# Designing a minibinder for the RNA polymerase subunit RPABC3

The target is RPABC3, a subunit shared by RNA polymerases I, II and III, here from Cuscuta sect. Cleistogrammica.

Target sequence: MSNIVFDETFKIVGIDVDGKIYDKVSRIDAKGEDGITDMVLDINSEIYPVFVNKLYRMVLSRTLDLGGSDNHPEGKTISLADKFEYIMHGLLYKVAEESSKVAVYISFGGLQLKLCSAPLNMSKFKLDQRLFLLLRKI

Starting minibinder, 66 residues: SLFERTARLLLLILGGSFVLARRRDDEDEENDPNLPKSIEQLRRMFGVTDEQYERHREAIEEFFRQ

The two are predicted to dock like this:
Amino acid sequence: MSNIVFDETFKIVGIDVDGKIYDKVSRIDAKGEDGITDMVLDINSEIYPVFVNKLYRMVLSRTLDLGGSDNHPEGKTISLADKFEYIMHGLLYKVAEESSKVAVYISFGGLQLKLCSAPLNMSKFKLDQRLFLLLRKI
Amino acid sequence: SLFERTARLLLLILGGSFVLARRRDDEDEENDPNLPKSIEQLRRMFGVTDEQYERHREAIEEFFRQ
């Protein structure tokens, strides 16, 4: 069983397009390279600036480890976190249907994620699930 | 890495939500201002209360014992 619930590359298409509410937080609009996924994400841009037209890998995972809880041949846990630059931990609090897509809503201590994609891509999400969001620039 | 170890410590202490970043183009984690280097910095940067500190004292002190 994979601990990775969602894994996609996104292009940032907008930052704070509806105006900036908080000085240290940016709301980003991004499009998945799969052609069907849309993301609206709040981040702490003071510690992690992002830029329009740049590509980022975003992973949502139950843990910070690769390969779940299984033992590794060398007896070491391989860190998922070490492959990324920005980590948030939060709670999935809403699942909604939007036309032919599924939207999930996750709060990371008030920083919001709305992720919308085809139902097949969204099958591993569960209400009340705690997830890490991991982000890196490509 | 210090980044991963810090994330795991924050999960333990805060139990819920936290945000952590590092600078990839800054290979020196010792000088990364986003990574706490002392108990005082950890508490200031992430708002660790006296109750949280006392509850997790051994883990926090061990983390910075190096």

The site centres on the target strand running from E85 to G90. Around it lie a short helix (A81 to K83), loops carrying I47, Y48, L64, D65 and S79, and F132 on another strand.

All structures and outcomes here come from computer prediction, and none was measured. Each round changes the current lead, initially the starting design, and is carried forward only if predicted binding improves.

## Round 1: G16S+R22M

Problem: What happens when two binder loop positions become serine and methionine?

Solution: Predicted binding is greatly reduced, with no reliable placement on the target. In the lead, the G16 backbone hydrogen-bonds to target H89, while R22 lies against target E85 and bonds to the backbones of D82, F84 and E85. Methionine lacks arginine's side-chain donors and serine restricts the loop, so either could be responsible.

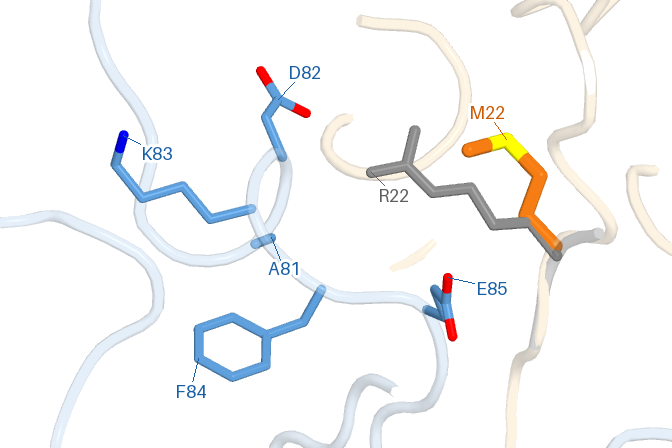
R22M beside target residues A81 to E85, with the old side chain gray, the new one orange and the target blue. Here and below, any dashes link polar atoms that lie close in one sampled model; a bond that most other predictions lack is treated as absent in the text.

## Round 2: F3W+G16Q

Problem: How do larger residues fare in the binder's first helix and the loop after it?

Solution: Predicted binding is sharply reduced, and the binder's position becomes uncertain. F3 normally rests against target A81, E85 and I87, where tryptophan may be too bulky. The loss of G16 could equally explain the result.

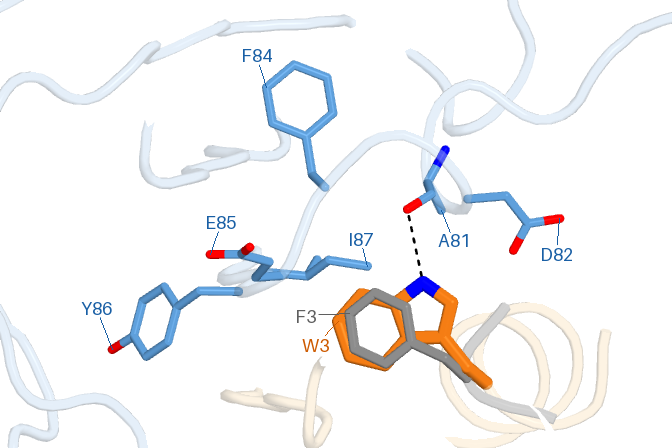
F3W with target A81, D82 and F84 to I87.

## Round 3: R8E

Problem: What does reversing a charge on the first helix do?

Solution: It reduces predicted binding. Binder R8 forms a salt bridge with target D65 and leans on L64. Glutamate loses the bridge and only grazes L64, suggesting that this acidic loop prefers a positive partner.

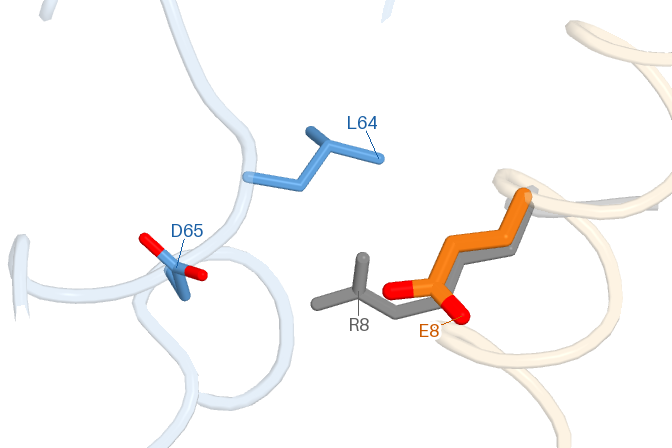
R8E near target L64 and D65.

## Round 4: A7G+F18L

Problem: What follows from shrinking a helix residue and a loop residue together?

Solution: Predicted binding is much reduced, and no dependable complex emerges. Binder A7 only brushes target L64 and I87, whereas F18 nestles against I87, H89 and F132 and bonds backbone to backbone with H89. Leucine may fill that aromatic patch poorly, and glycine may also weaken the helix.

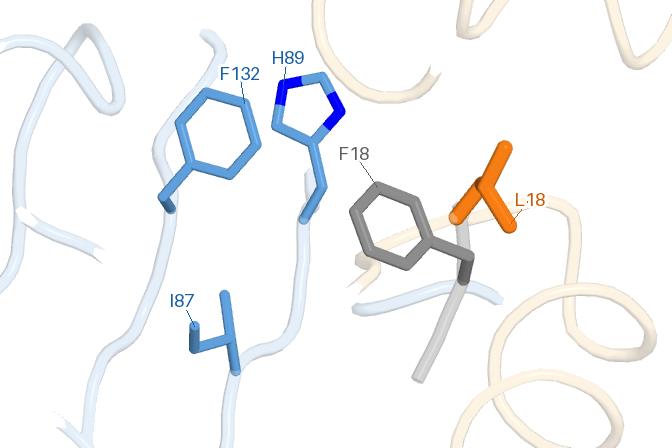
F18L among target I87, H89 and F132.

## Round 5: L20D

Problem: How does an acid fare in the binder's strand?

Solution: Predicted binding is strongly reduced, leaving the binder without a trustworthy position. L20 makes a backbone hydrogen bond to target I87. Aspartate has the same backbone groups but is poorly suited to strands, so it may unsettle the pairing.

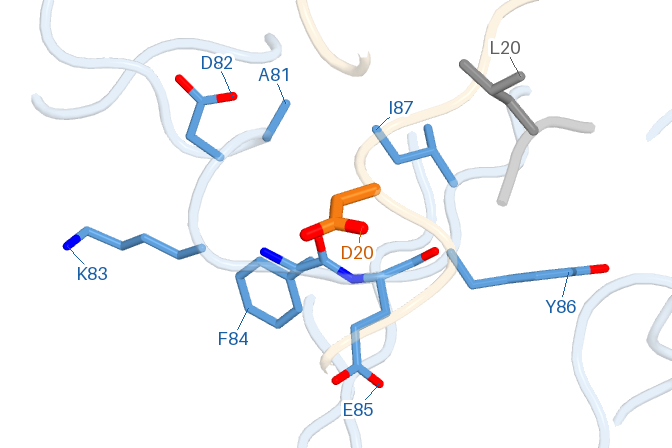
L20D overlaid on the earlier design's pose, with target A81 to I87.

## Round 6: F3Y+E4T

Problem: What is the effect of placing hydroxyl groups at adjacent helix positions?

Solution: Predicted binding is reduced. Binder T4 hydrogen-bonds to target S79 and D82, replacing a glutamate close to the acidic D65 and D82. However, Y3 keeps none of phenylalanine's contacts steadily, and R8 leaves target L64. Binder R22 trades its bond to the D82 backbone for a salt bridge with that residue. A cost at position 3 may be masking a benefit at position 4.

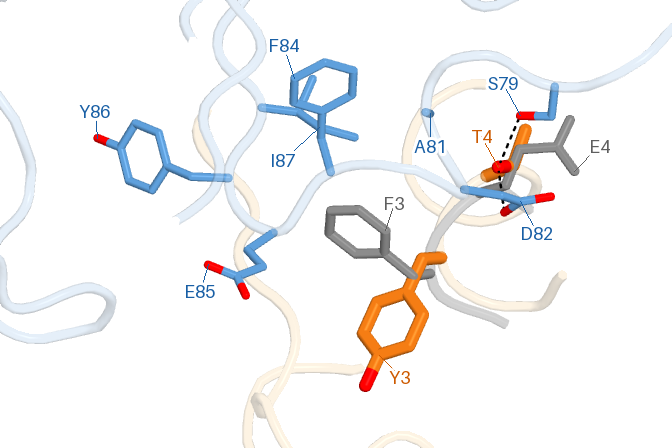
F3Y+E4T with target S79, A81, D82 and F84 to I87.

## Round 7: A21H

Problem: What happens when a strand alanine becomes histidine?

Solution: The pair can no longer be modelled with confidence, and predicted binding is greatly reduced. Binder A21 tucks against target I47, Y48 and Y86. That space probably suits a methyl group better than a polar ring.

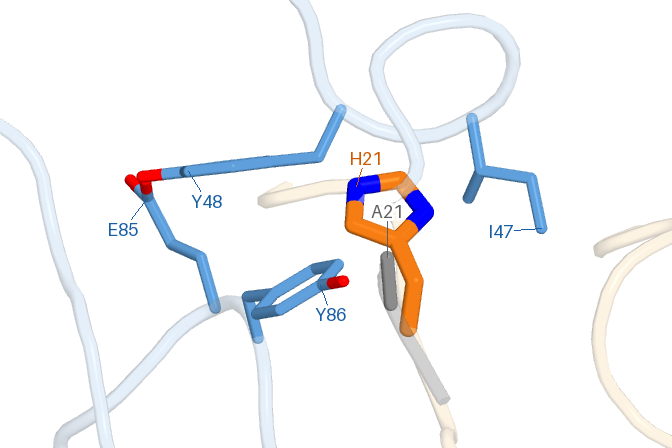
A21H with target I47, Y48, E85 and Y86.

## Round 8: E4D

Problem: Does shortening a helix acid by one carbon matter?

Solution: Predicted binding is improved, and E4D becomes the current lead. Aspartate keeps the contacts with target S79 and A81, adds a hydrogen bond to S79, and no longer sits close to the charges of D65 and D82. Binder R8 also gains a bond to the target's L64 backbone. Shorter reach plausibly eases repulsion.

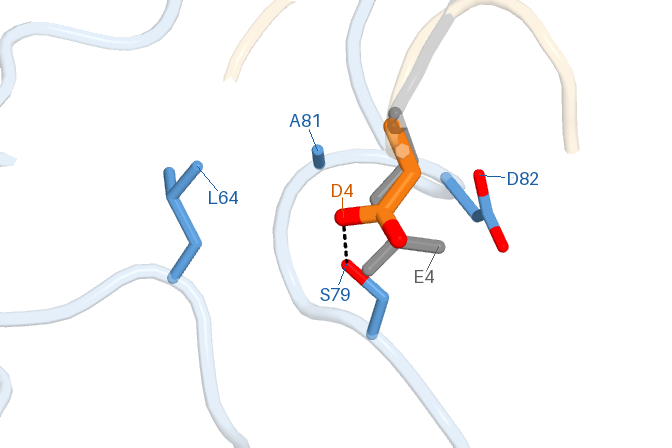
E4D with target L64, S79, A81 and D82.

## Round 9: R8V

Problem: How does a small hydrophobic residue compare with the helix arginine?

Solution: Predicted binding is heavily reduced, with no convincing arrangement of the chains. Valine can supply neither the salt bridge to target D65 nor the side-chain bond to the L64 backbone. Since glutamate also fared poorly, both length and positive charge seem useful here.

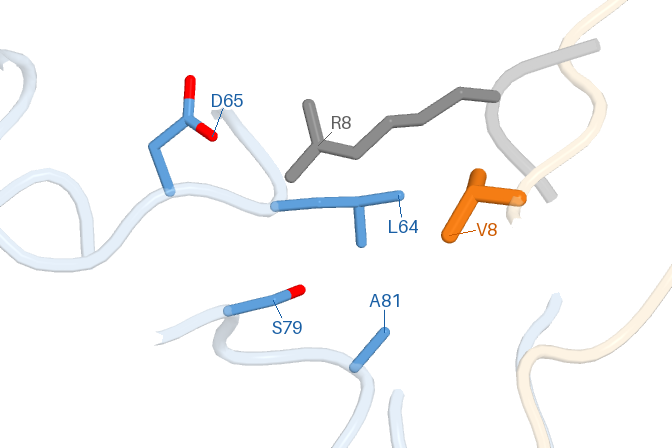
R8V overlaid on the earlier design's pose, with target L64, D65, S79 and A81.

## Round 10: G16A

Problem: What does one added methyl group do in the binder's loop?

Solution: It greatly reduces predicted binding and leaves the docking uncertain. Alanine could in principle keep the backbone bond to target H89, so the loop may need a shape or tight fit that only glycine allows. Losing G16 might therefore suffice to explain rounds 1 and 2.

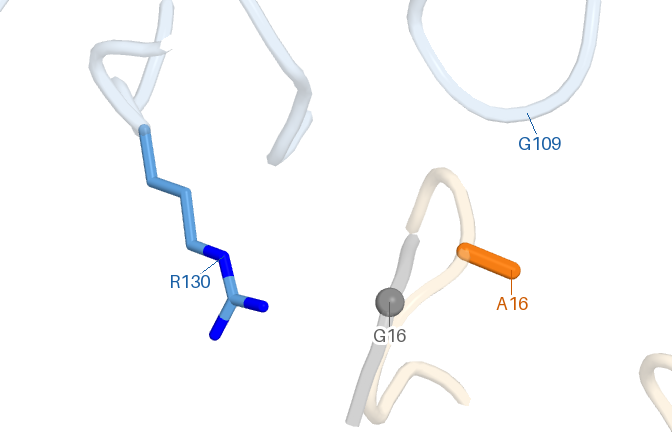
G16A near target G109 and R130.

## Round 11: L20F

Problem: What comes of an aromatic ring in the binder's strand?

Solution: Predicted binding is sharply reduced. The backbone bond to target I87 survives, but binder D4 loses contact with target A81, and N34 with I47. The ring may disturb the binder's own packing, although these contacts do not fully explain so large a drop.

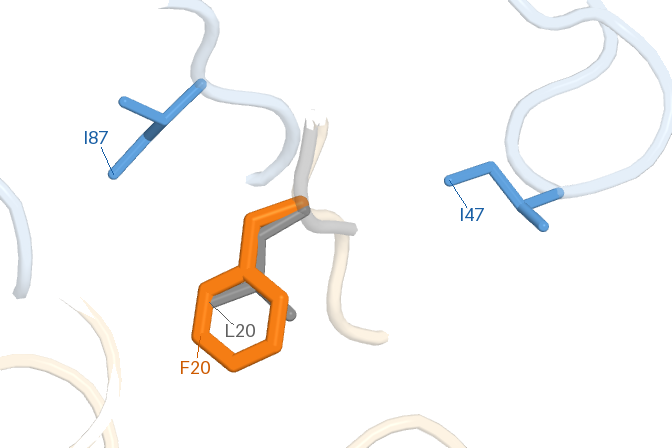
L20F with target I47 and I87.

## Round 12: F3Y+R24E

Problem: How does a helix tyrosine combine with a charge reversal in a loop?

Solution: Predicted binding is much reduced, and the placement is unreliable. Binder R24 had a salt bridge to target E85 and a bond to the K137 backbone, though it also lay near the positive R136. Glutamate could repel E85, while tyrosine may again disrupt position 3. Their effects cannot be separated.

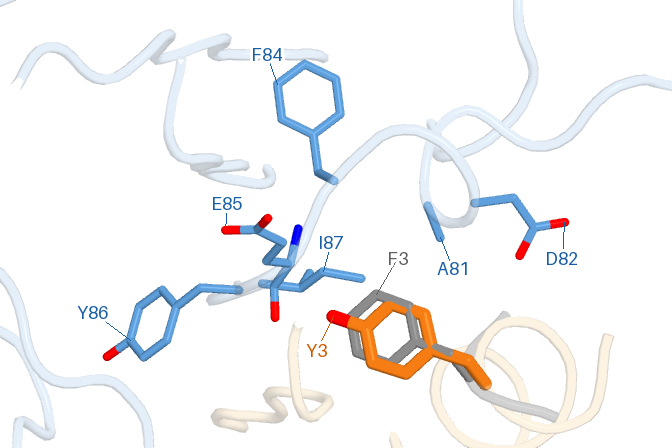
F3Y with target A81, D82 and F84 to I87.

## Round 13: L20E

Problem: What does glutamate do in place of the strand leucine?

Solution: Predicted binding is strongly reduced, with no credible docking to show the backbone bond to target I87. Glutamate suits strands better than aspartate, so strand preference alone is an unlikely explanation. Taken with L20F, this suggests that leucine's size and nonpolar character both matter.

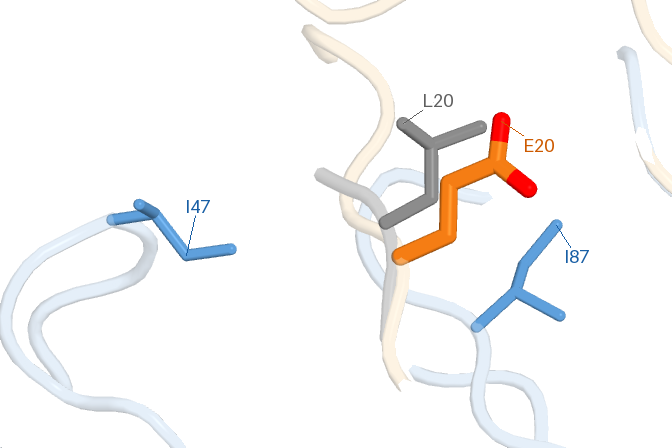
L20E with target I47 and I87.

## Round 14: D4T+N34L

Problem: What results from a threonine in the helix and a leucine in a later loop?

Solution: Predicted binding is greatly improved, and the current lead now carries both changes. Binder T4 hydrogen-bonds to target S79 and D82 and touches A81, with no charge to oppose the acidic surroundings. L34 meets target I47 as asparagine did, but offers a better hydrophobic match. The gain comes although binder F3 loses target A81 and R8 loses L64, and neither change can claim it alone.

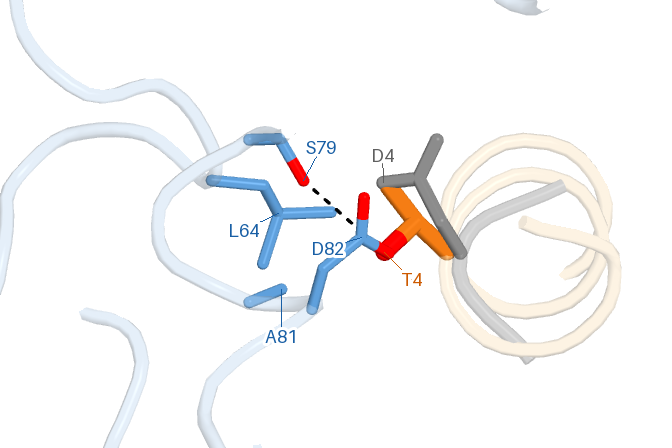
D4T with target L64, S79, A81 and D82.

## Round 15: T4E+L11A

Problem: What if the helix regains its original glutamate and has a leucine trimmed?

Solution: Predicted binding is heavily reduced. Binder E4 gives up threonine's hydrogen bonds and again approaches the negative target residues D65 and D82. A11 still touches target F132 but loses leucine's contact with H89. Both changes plausibly hurt, despite renewed contact between binder R8 and target L64 and a restored salt bridge from R24 to E85.

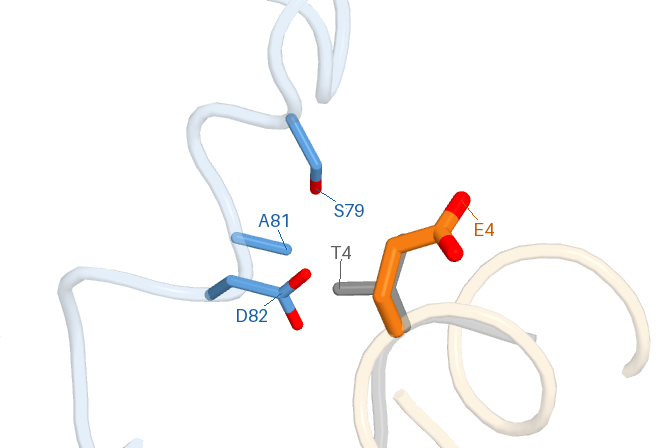
T4E with target S79, A81 and D82.

## Round 16: T4S

Problem: How does serine compare with threonine in the helix?

Solution: Predicted binding is far reduced, and the complex is no longer dependable. Serine retains a hydroxyl that could bond to target S79 and D82. Threonine's extra methyl may orient that hydroxyl or support contact with A81, though the missing structure leaves this open.

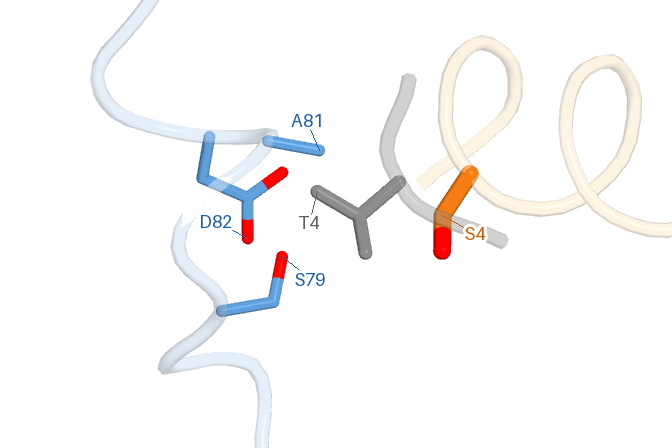
T4S with target S79, A81 and D82.

## Round 17: L11E+V19A

Problem: What happens with a new acid in the helix and a smaller residue in the strand?

Solution: Predicted binding is greatly reduced. Binder E11 still touches target H89 and F132, and A19 still touches Y86 and M88, so the contacts alone do not explain it. Placing a charge against aromatic rings, or covering less hydrophobic surface, could be costly.

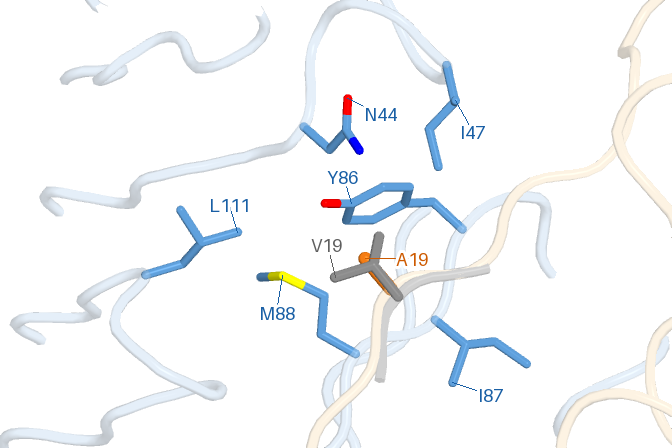
V19A with target N44, I47, Y86 to M88 and L111.

## Round 18: S1K+F18H

Problem: How do an N-terminal lysine and a loop histidine fare together?

Solution: They sharply reduce predicted binding, and the binder's location is in doubt. Lysine replaces the serine that hydrogen-bonds to target D82, though its charge might suit that acid. Histidine is smaller and more polar than F18 and may fit I87, H89 and F132 less well. Neither change is tested alone.

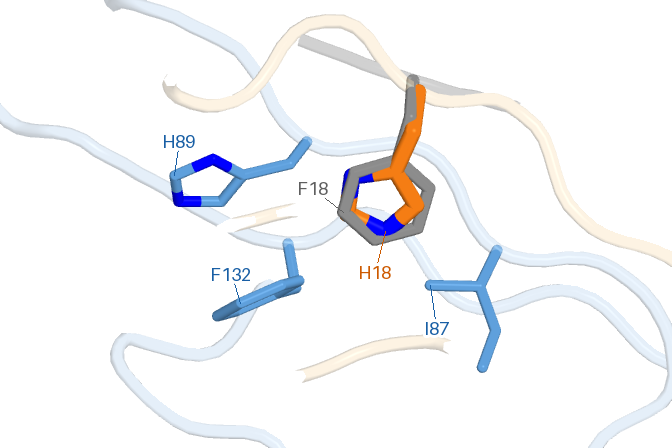
F18H among target I87, H89 and F132.

## Round 19: V19L

Problem: What does lengthening the strand valine by one carbon do?

Solution: Predicted binding is reduced, so the current lead stays. Leucine keeps target M88 but exchanges Y86 for N44 and I47, while binder A21 loses target Y48. Binder R24 regains its salt bridge to target E85 but also nears R136. Valine's compact shape probably seats the strand better.

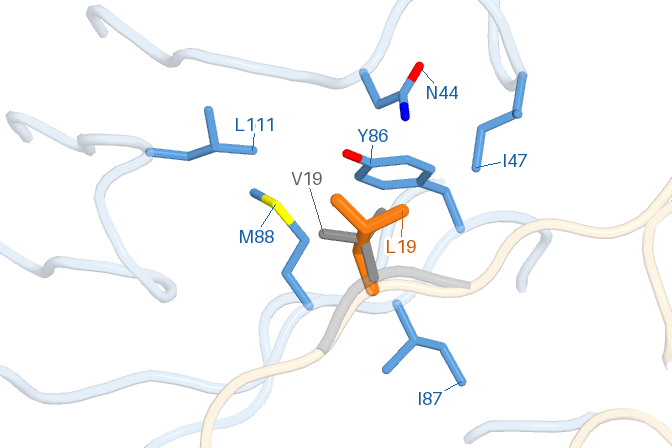
V19L with target N44, I47, Y86 to M88 and L111.

## The final design

The best design comes from round 14 and differs from the start by E4T+N34L. Its interface is modelled with confidence, and its predicted binding is greatly improved.

Final sequence: SLFTRTARLLLLILGGSFVLARRRDDEDEENDPLLPKSIEQLRRMFGVTDEQYERHREAIEEFFRQ

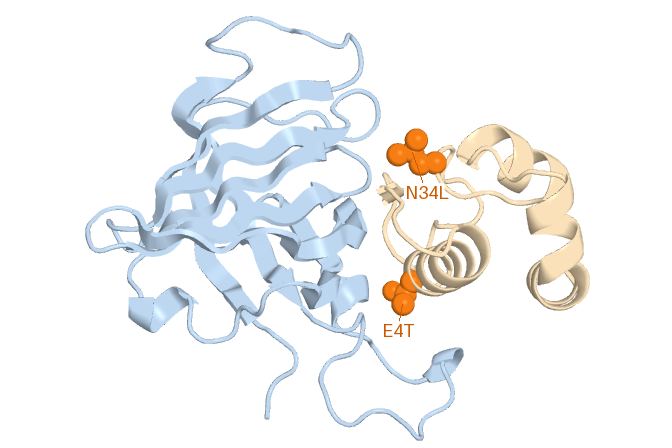
The final complex, with the target pale blue, the binder pale orange and the side chains that differ from the start as orange spheres.

## What this target wants

The predictions favor a binder that pairs with the target's strand, using backbone bonds from G16 and F18 to H89, L20 to I87, and R22 to E85. Along this stretch they favor glycine at 16, valine at 19 against Y86 and M88, leucine at 20, and a small alanine at 21 against I47 and Y48.

Hydrophobic contacts surround that pairing: binder F3 against target F84 to I87, L11 and F18 against H89 and F132, and L34 against I47. These preferences are less certain, because each position was changed only alongside another.

On the target's acidic side, the predictions favor arginine at 8 for D65 and threonine at 4 for S79 and D82. Binder S1 and R22 add further hydrogen bonds to D82.

The predictions argue against any side chain at 16, glutamate or serine at 4, glutamate or valine at 8, acids or phenylalanine at 20, and extra bulk at 19 or 21.